The target is the archaeal large ribosomal subunit protein eL31.

Target sequence: MERVYTVPLGRAWNAQGYRRSEKAMTLLKEFTKRHMKPTEIVIDTAVNEAIWARGIYKPPRKIRVKMTRDGEGVVTVTMAEGEG

Starting minibinder sequence: SLLGQILRIQAQMEAIAESGDRSRAARERFFDLTEALQDRVMDVMDENGQATERNQSRLAQLIANLLDTGMEPDRVRGVNSDILDLTHEAMAAQ

Predicted structure:
Amino acid sequence: MERVYTVPLGRAWNAQGYRRSEKAMTLLKEFTKRHMKPTEIVIDTAVNEAIWARGIYKPPRKIRVKMTRDGEGVVTVTMAEGEG
Amino acid sequence: SLLGQILRIQAQMEAIAESGDRSRAARERFFDLTEALQDRVMDVMDENGQATERNQSRLAQLIANLLDTGMEPDRVRGVNSDILDLTHEAMAAQ
Repeated sequence: MERVYTVPLGRAWNAQGYRRSEKAMTLLKEFTKRHMKPTEIVIDTAVNEAIWARGIYKPPRKIRVKMTRDGEGVVTVTMAEGEG
Repeated sequence: SLLGQILRIQAQMEAIAESGDRSRAARERFFDLTEALQDRVMDVMDENGQATERNQSRLAQLIANLLDTGMEPDRVRGVNSDILDLTHEAMAAQ
């Protein structure tokens, strides 16, 4: 099963500045859990790079991803805009 | 109905935009409404066999556009109209 989402990450900017990109990653994982019900989440390197691209203080306010759930419930999160 | 839920979500987003309230609470409510809107339109597409990768990508782009409005009322209404058009297109397809 595959889904394309725009995930809002703007709430990460409410965190302490040095924790913003970490919070953005947490928000992405929480969104993934709510929507895909995974047994395991695998974040592709490109997604990780996009969130930390401007350092720990300046995560993106949104990210467009593809979430692919396999037969065992493992969800892989990849960049949608980079691939299509 | 799913369409009724979509219309109520859009009305709430537009009301926040019109209010001029740009507090953290208002922005977070707007974000929650965009997530709910994305989910309900996806549900419409699933229900009608229209959740193709192309249509999901179109919806994701429209949600991104919605987040980029800066909550400006006319822009929010414009993007919401586009989202509603996609919703009706999915409902009409067989």

Nothing here is measured experimentally; structures and binding effects alike are computed predictions.

## Step 1: Asp46

What does p.Asp46Trp do in binder helix 2, where the aspartate forms a salt bridge with target Arg3?

The modelled interface deteriorates, so the starting design remains the incumbent, the best so far. Tryptophan only grazes target Glu2 and Arg3, and binder Met42 and Ser57 lose their contacts. Bulk seems a poor substitute for the charge pair.

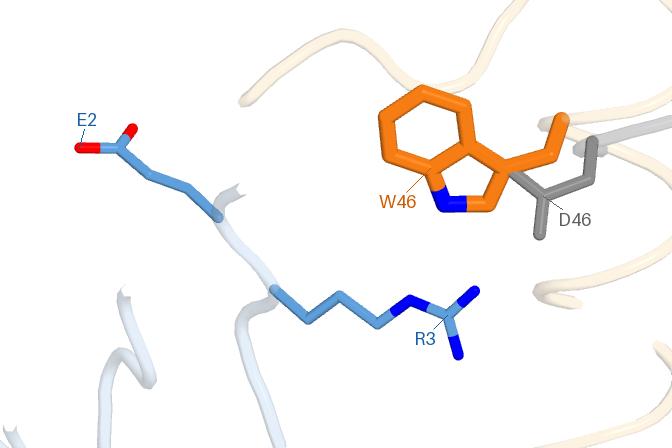
The mutation p.Asp46Trp, with the old side chain gray, the new one orange, and target Glu2 and Arg3 blue. Throughout, dashed lines are the polar contacts of just the one model drawn; the text counts only contacts that most of the models share.

## Step 2: Asp32

Binder Asp32, in helix 2, pairs with the positive charge of target Arg11. How does p.Asp32Tyr fare?

The modelled interface deteriorates, and aspartate stays. Tyrosine finds no lasting partner, so the missing salt bridge is the likely cost.

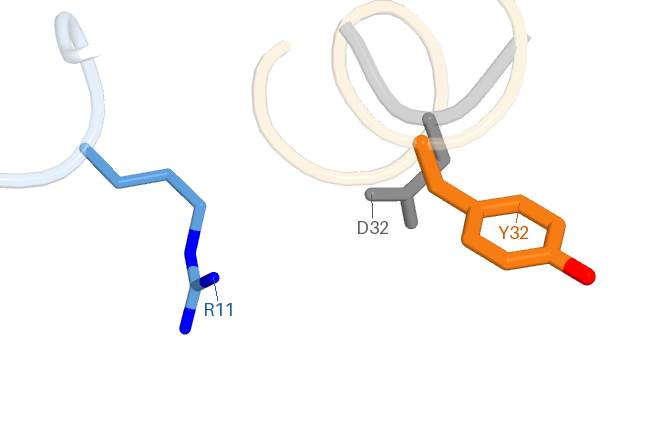
The mutation p.Asp32Tyr beside target Arg11.

## Step 3: Gln38

In helix 2, binder Gln38 rests against target Tyr5 and hydrogen-bonds to the backbone of target Thr6. What follows p.Gln38Thr?

The modelled interface holds about steady, and the incumbent stands. Threonine keeps the Tyr5 contact without the hydrogen bond, suggesting that this bond is dispensable.

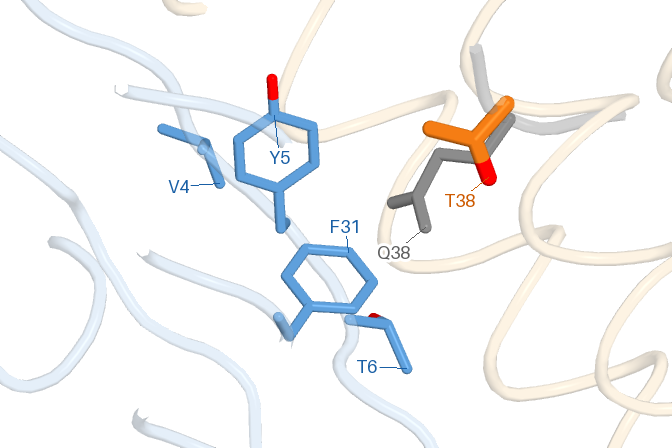
The mutation p.Gln38Thr among target Val4, Tyr5, Thr6 and Phe31.

## Step 4: Arg27

What comes of p.Arg27Asn in binder helix 2, where the arginine just brushes target Asn14?

Little changes in the modelled interface, and the mutation is not kept. Asparagine makes no stable contact, but there was probably little to lose.

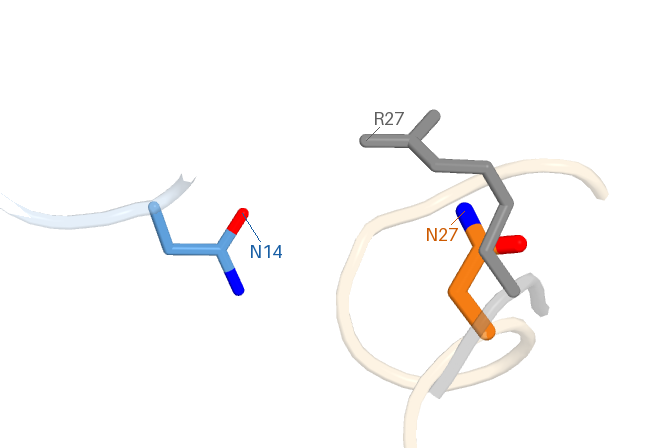
The mutation p.Arg27Asn near target Asn14.

## Step 5: Asp46

How does p.Asp46Pro affect the binder's helix 2 salt bridge to target Arg3?

The modelled interface deteriorates, leaving the incumbent in place. Proline has no persistent target contact. As with tryptophan, losing the charge is a likely cause, and proline may also strain the helix.

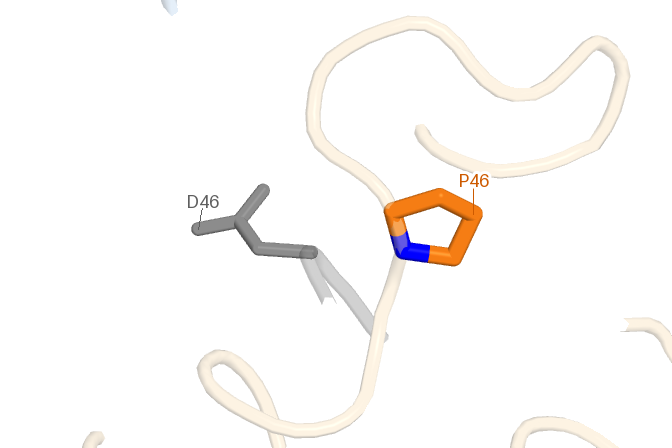
The mutation p.Asp46Pro, with the old binder overlaid on the new pose and no target residue close enough to draw.

## Step 6: Gln56

Binder Gln56, in helix 3, lies against target Arg3 and Val4 and hydrogen-bonds to the Val4 backbone. What happens with p.Gln56Tyr?

Glutamine is retained, because the modelled interface deteriorates. Tyrosine touches only Arg3. An amide suits the exposed backbone of a strand, and the ring probably cannot reproduce that fit.

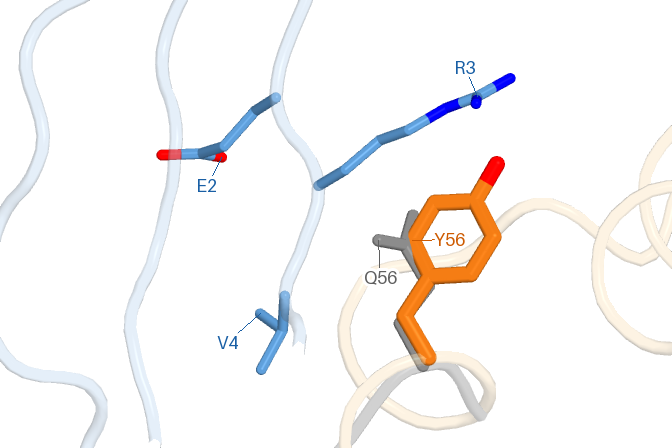
The mutation p.Gln56Tyr with target Glu2, Arg3 and Val4.

## Step 7: Glu35

From helix 2, binder Glu35 presses against target Phe31 and His35, hydrogen-bonds to that histidine and forms a salt bridge with target Arg34. What does p.Glu35Asp change?

The modelled interface deteriorates, and glutamate stays. Aspartate preserves both polar links and the Phe31 contact but no longer packs against His35, which suggests that reach matters alongside charge.

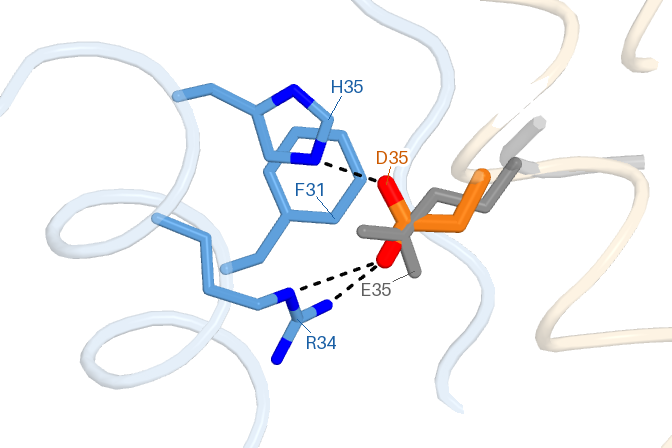
The mutation p.Glu35Asp facing target Phe31, Arg34 and His35.

## Step 8: Met42

Binder Met42, in helix 2, leans on target Arg3. How does p.Met42Gln compare?

The mutation is dropped as the modelled interface deteriorates. Glutamine leaves Arg3, meets target Tyr5 and hydrogen-bonds to the backbone of target Val4. These contacts apparently do not repay the loss of methionine's nonpolar packing.

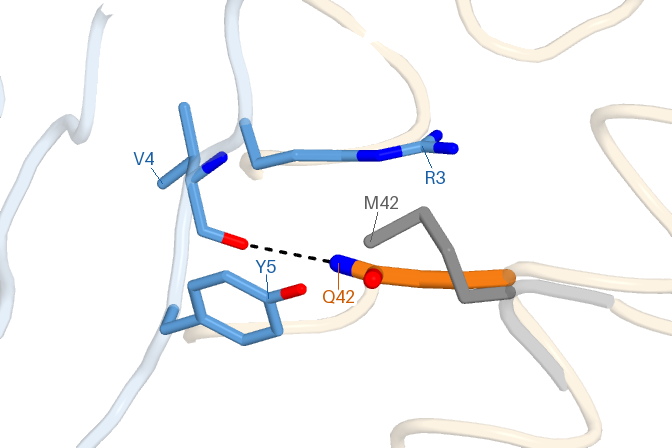
The mutation p.Met42Gln alongside target Arg3, Val4 and Tyr5.

## Step 9: Ser57

In helix 3, binder Ser57 shares a backbone hydrogen bond with target Arg64. What results from p.Ser57Trp?

The modelled interface deteriorates, so serine remains. Tryptophan lies against target Arg64 and Gly82 and bonds to the backbone of target Glu81, while the original hydrogen bond disappears. The site may simply suit a small residue.

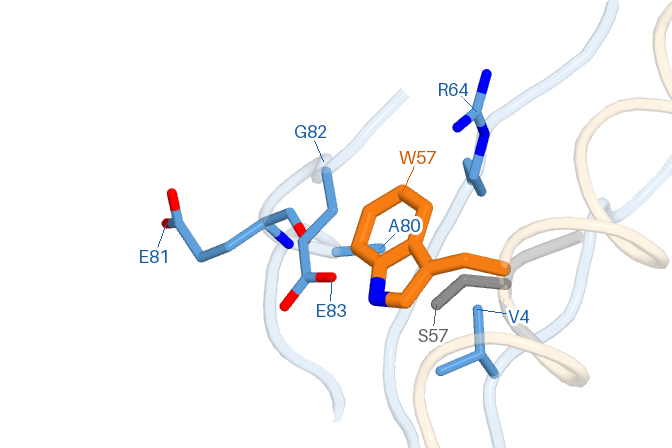
The mutation p.Ser57Trp with target residues including Arg64, Glu81 and Gly82.

## Step 10: Met45

What is the effect of p.Met45Leu, at a binder helix 2 position with no regular target contact?

The modelled interface is essentially unchanged, and the incumbent stays. Leucine does not engage the target either, which probably explains the indifference.

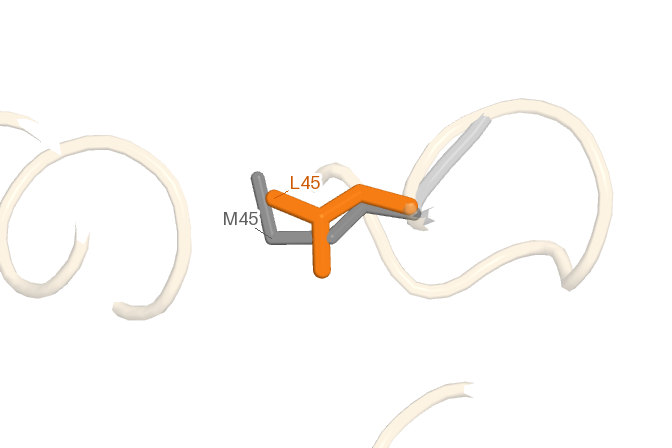
The mutation p.Met45Leu, with no target residue near enough to show.

## Step 11: Ser57

How does p.Ser57Asp play out in binder helix 3, at the backbone hydrogen bond with target Arg64?

The modelled interface deteriorates, and the mutation is set aside. Aspartate keeps that bond and adds a salt bridge to Arg64, while binder Glu28 gains a backbone hydrogen bond with target Arg11. The contacts do not explain this result.

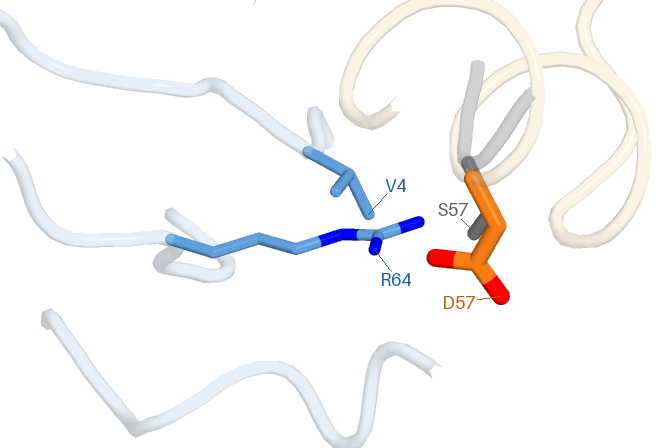
The mutation p.Ser57Asp near target Val4 and Arg64.

## Step 12: Gln56

What does p.Gln56Trp do in binder helix 3, where glutamine touches target Arg3 and Val4 and bonds to the latter's backbone?

The modelled interface deteriorates sharply, and the incumbent holds. Tryptophan spreads across target Glu2, Arg3 and Val4 but, like tyrosine, lacks the backbone hydrogen bond. Broader packing seems unable to replace it.

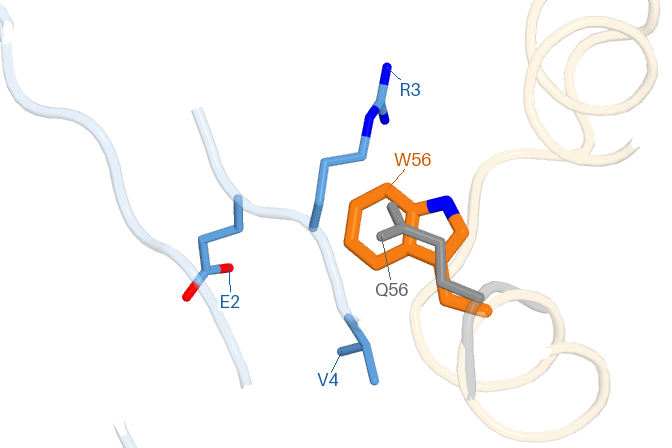
The mutation p.Gln56Trp beside target Glu2, Arg3 and Val4.

## Step 13: Met42

With binder Met42 reaching from helix 2 to target Arg3, what follows p.Met42Val?

Methionine stays, since the modelled interface deteriorates. Valine still touches Arg3, so the contacts give no clear reason. Taken with the glutamine variant, the result hints that both length and nonpolar character count.

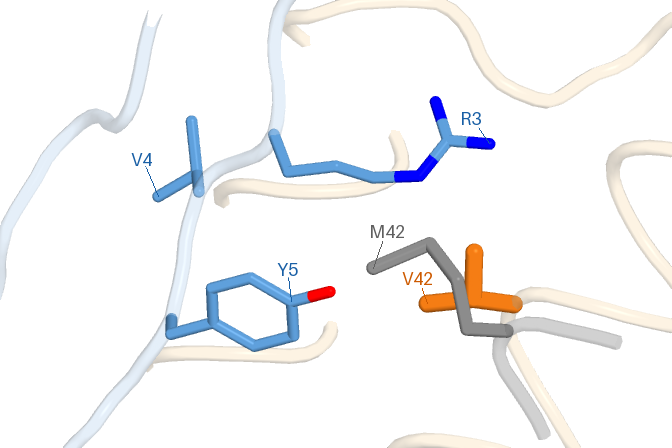
The mutation p.Met42Val with target Arg3, Val4 and Tyr5.

## Step 14: Glu28

Binder Glu28, in helix 2, sits against target Arg11 and hydrogen-bonds to target Asn14. How does p.Glu28Arg fare?

The modelled interface deteriorates, and the mutation is discarded. Arginine still touches Arg11 but loses the Asn14 bond, and the neighbouring positive charges probably repel.

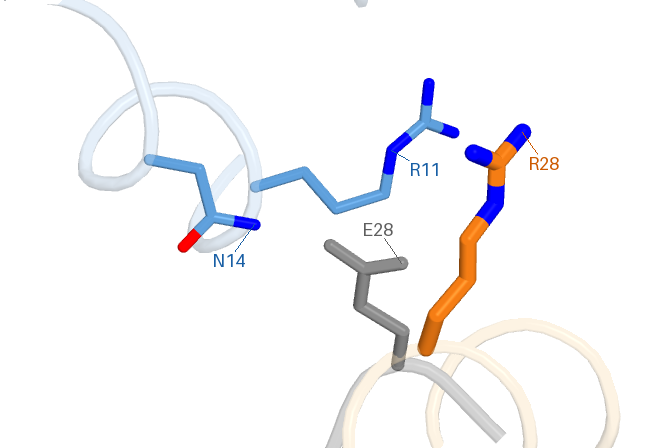
The mutation p.Glu28Arg facing target Arg11 and Asn14.

## Step 15: Asp39

Binder Asp39, in helix 2, both touches and hydrogen-bonds to target His35. What happens with p.Asp39Ala?

The modelled interface improves greatly, and this variant becomes the incumbent. Alanine only skims His35, so its own contacts do not account for the gain. Possibly the aspartate costs more to strip of water than its bond returns, or it crowds the negative charge of binder Glu35.

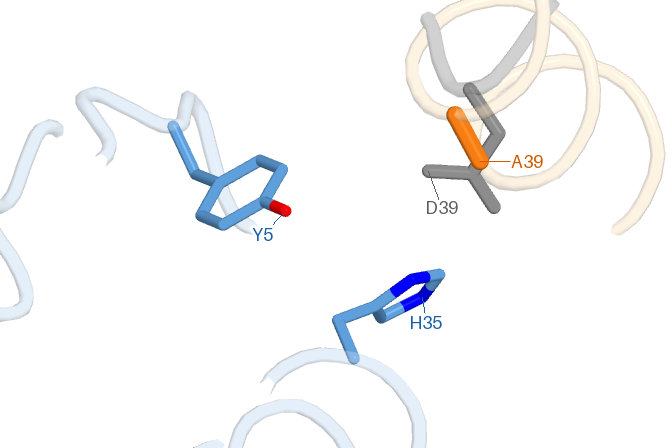
The mutation p.Asp39Ala near target Tyr5 and His35.

## Step 16: Glu28

In the new incumbent, helix 2's Glu28 packs and forms a salt bridge with target Arg11, and hydrogen-bonds to target Asn14. What does p.Glu28Asp change?

The modelled interface improves, and the mutation is carried forward with p.Asp39Ala. Aspartate keeps those interactions and adds a backbone hydrogen bond with Arg11, which binder Phe31 now also touches. The shorter acid may let the helix settle closer.

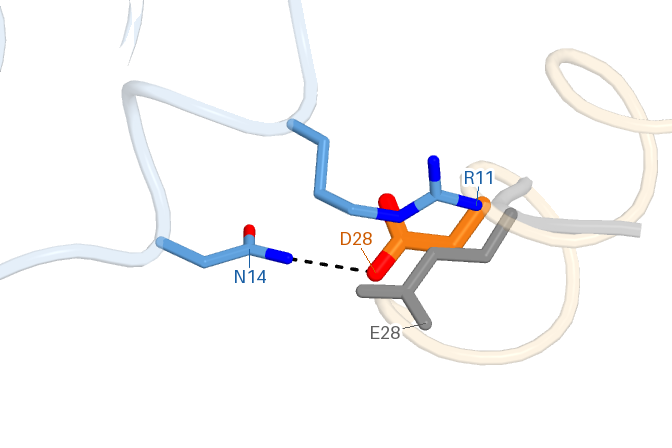
The mutation p.Glu28Asp beside target Arg11 and Asn14.

## Step 17: Asn48

What comes of p.Asn48Thr in binder helix 2, where asparagine has no consistent target partner?

The modelled interface stays much the same, and the mutation is not adopted. Threonine finds no partner either, so the position probably contributes little.

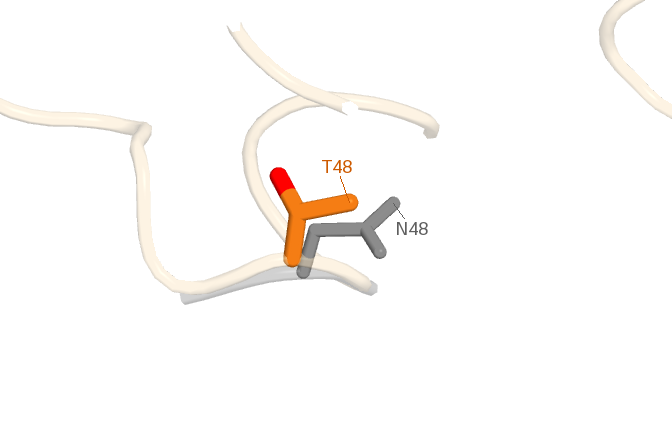
The mutation p.Asn48Thr, with no target residue within drawing range.

## Step 18: Glu35

How does p.Glu35His affect binder helix 2, where glutamate engages target Phe31, Arg34 and His35?

The modelled interface deteriorates severely, and the incumbent stands. The variant cannot be placed reliably on the target, so its contacts are unknown. Losing the charge that pairs with Arg34 is a plausible cause, consistent with the milder setback from aspartate.

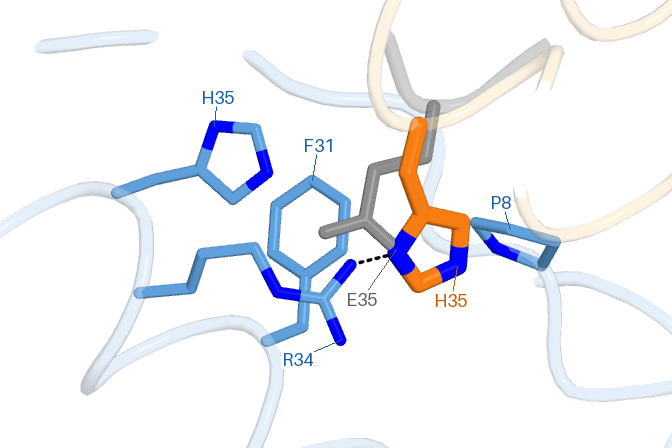
The mutation p.Glu35His with target Pro8, Phe31, Arg34 and His35.

## The resulting design

Which design comes out best overall?

It is the one carrying p.Asp39Ala and p.Glu28Asp, whose interface is confidently modelled and greatly improved over the start.

Final sequence: SLLGQILRIQAQMEAIAESGDRSRAARDRFFDLTEALQARVMDVMDENGQATERNQSRLAQLIANLLDTGMEPDRVRGVNSDILDLTHEAMAAQ

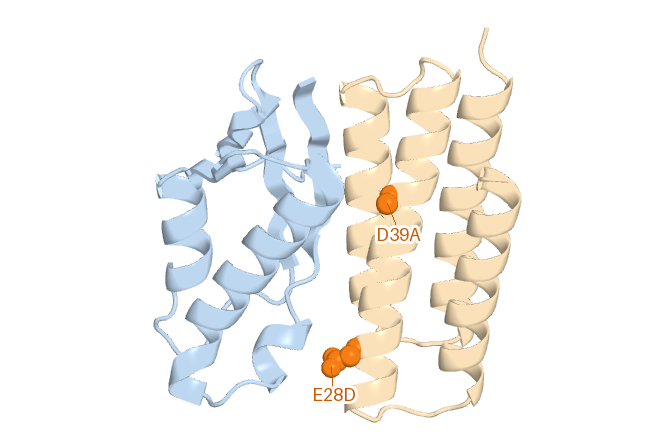
The whole final complex, with the target pale blue, the binder pale orange, and the side chains of binder Asp28 and Ala39 as orange spheres.

## What does this target want from a binder?

The predictions favor acidic side chains on binder helix 2 facing the target's arginines: Asp28 and Asp32 for Arg11, Glu35 for Arg34, and Asp46 for Arg3. Length matters, with the shorter acid preferred at 28 and the longer at 35. They also favor small, neutral alanine over aspartate at binder position 39, and long, nonpolar methionine at 42, which in the final model touches target Arg3 and Tyr5.

On binder helix 3, they favor glutamine at 56 for its bond to the backbone of target Val4, and small, uncharged serine at 57. Binder Ala60, Ile63, Ala64 and Leu67 cover a target patch of Thr6, Pro8, Lys62 and Arg64, and binder Asp68 pairs with that lysine, although no step tests these positions.

The substitutions tried at binder positions 27, 38, 45 and 48 make little predicted difference. The models argue against removing the acids at 32, 35 and 46, placing a positive charge at 28, using aromatic rings at 56 or 57, or putting aspartate at 39 or 57, even where it adds a contact.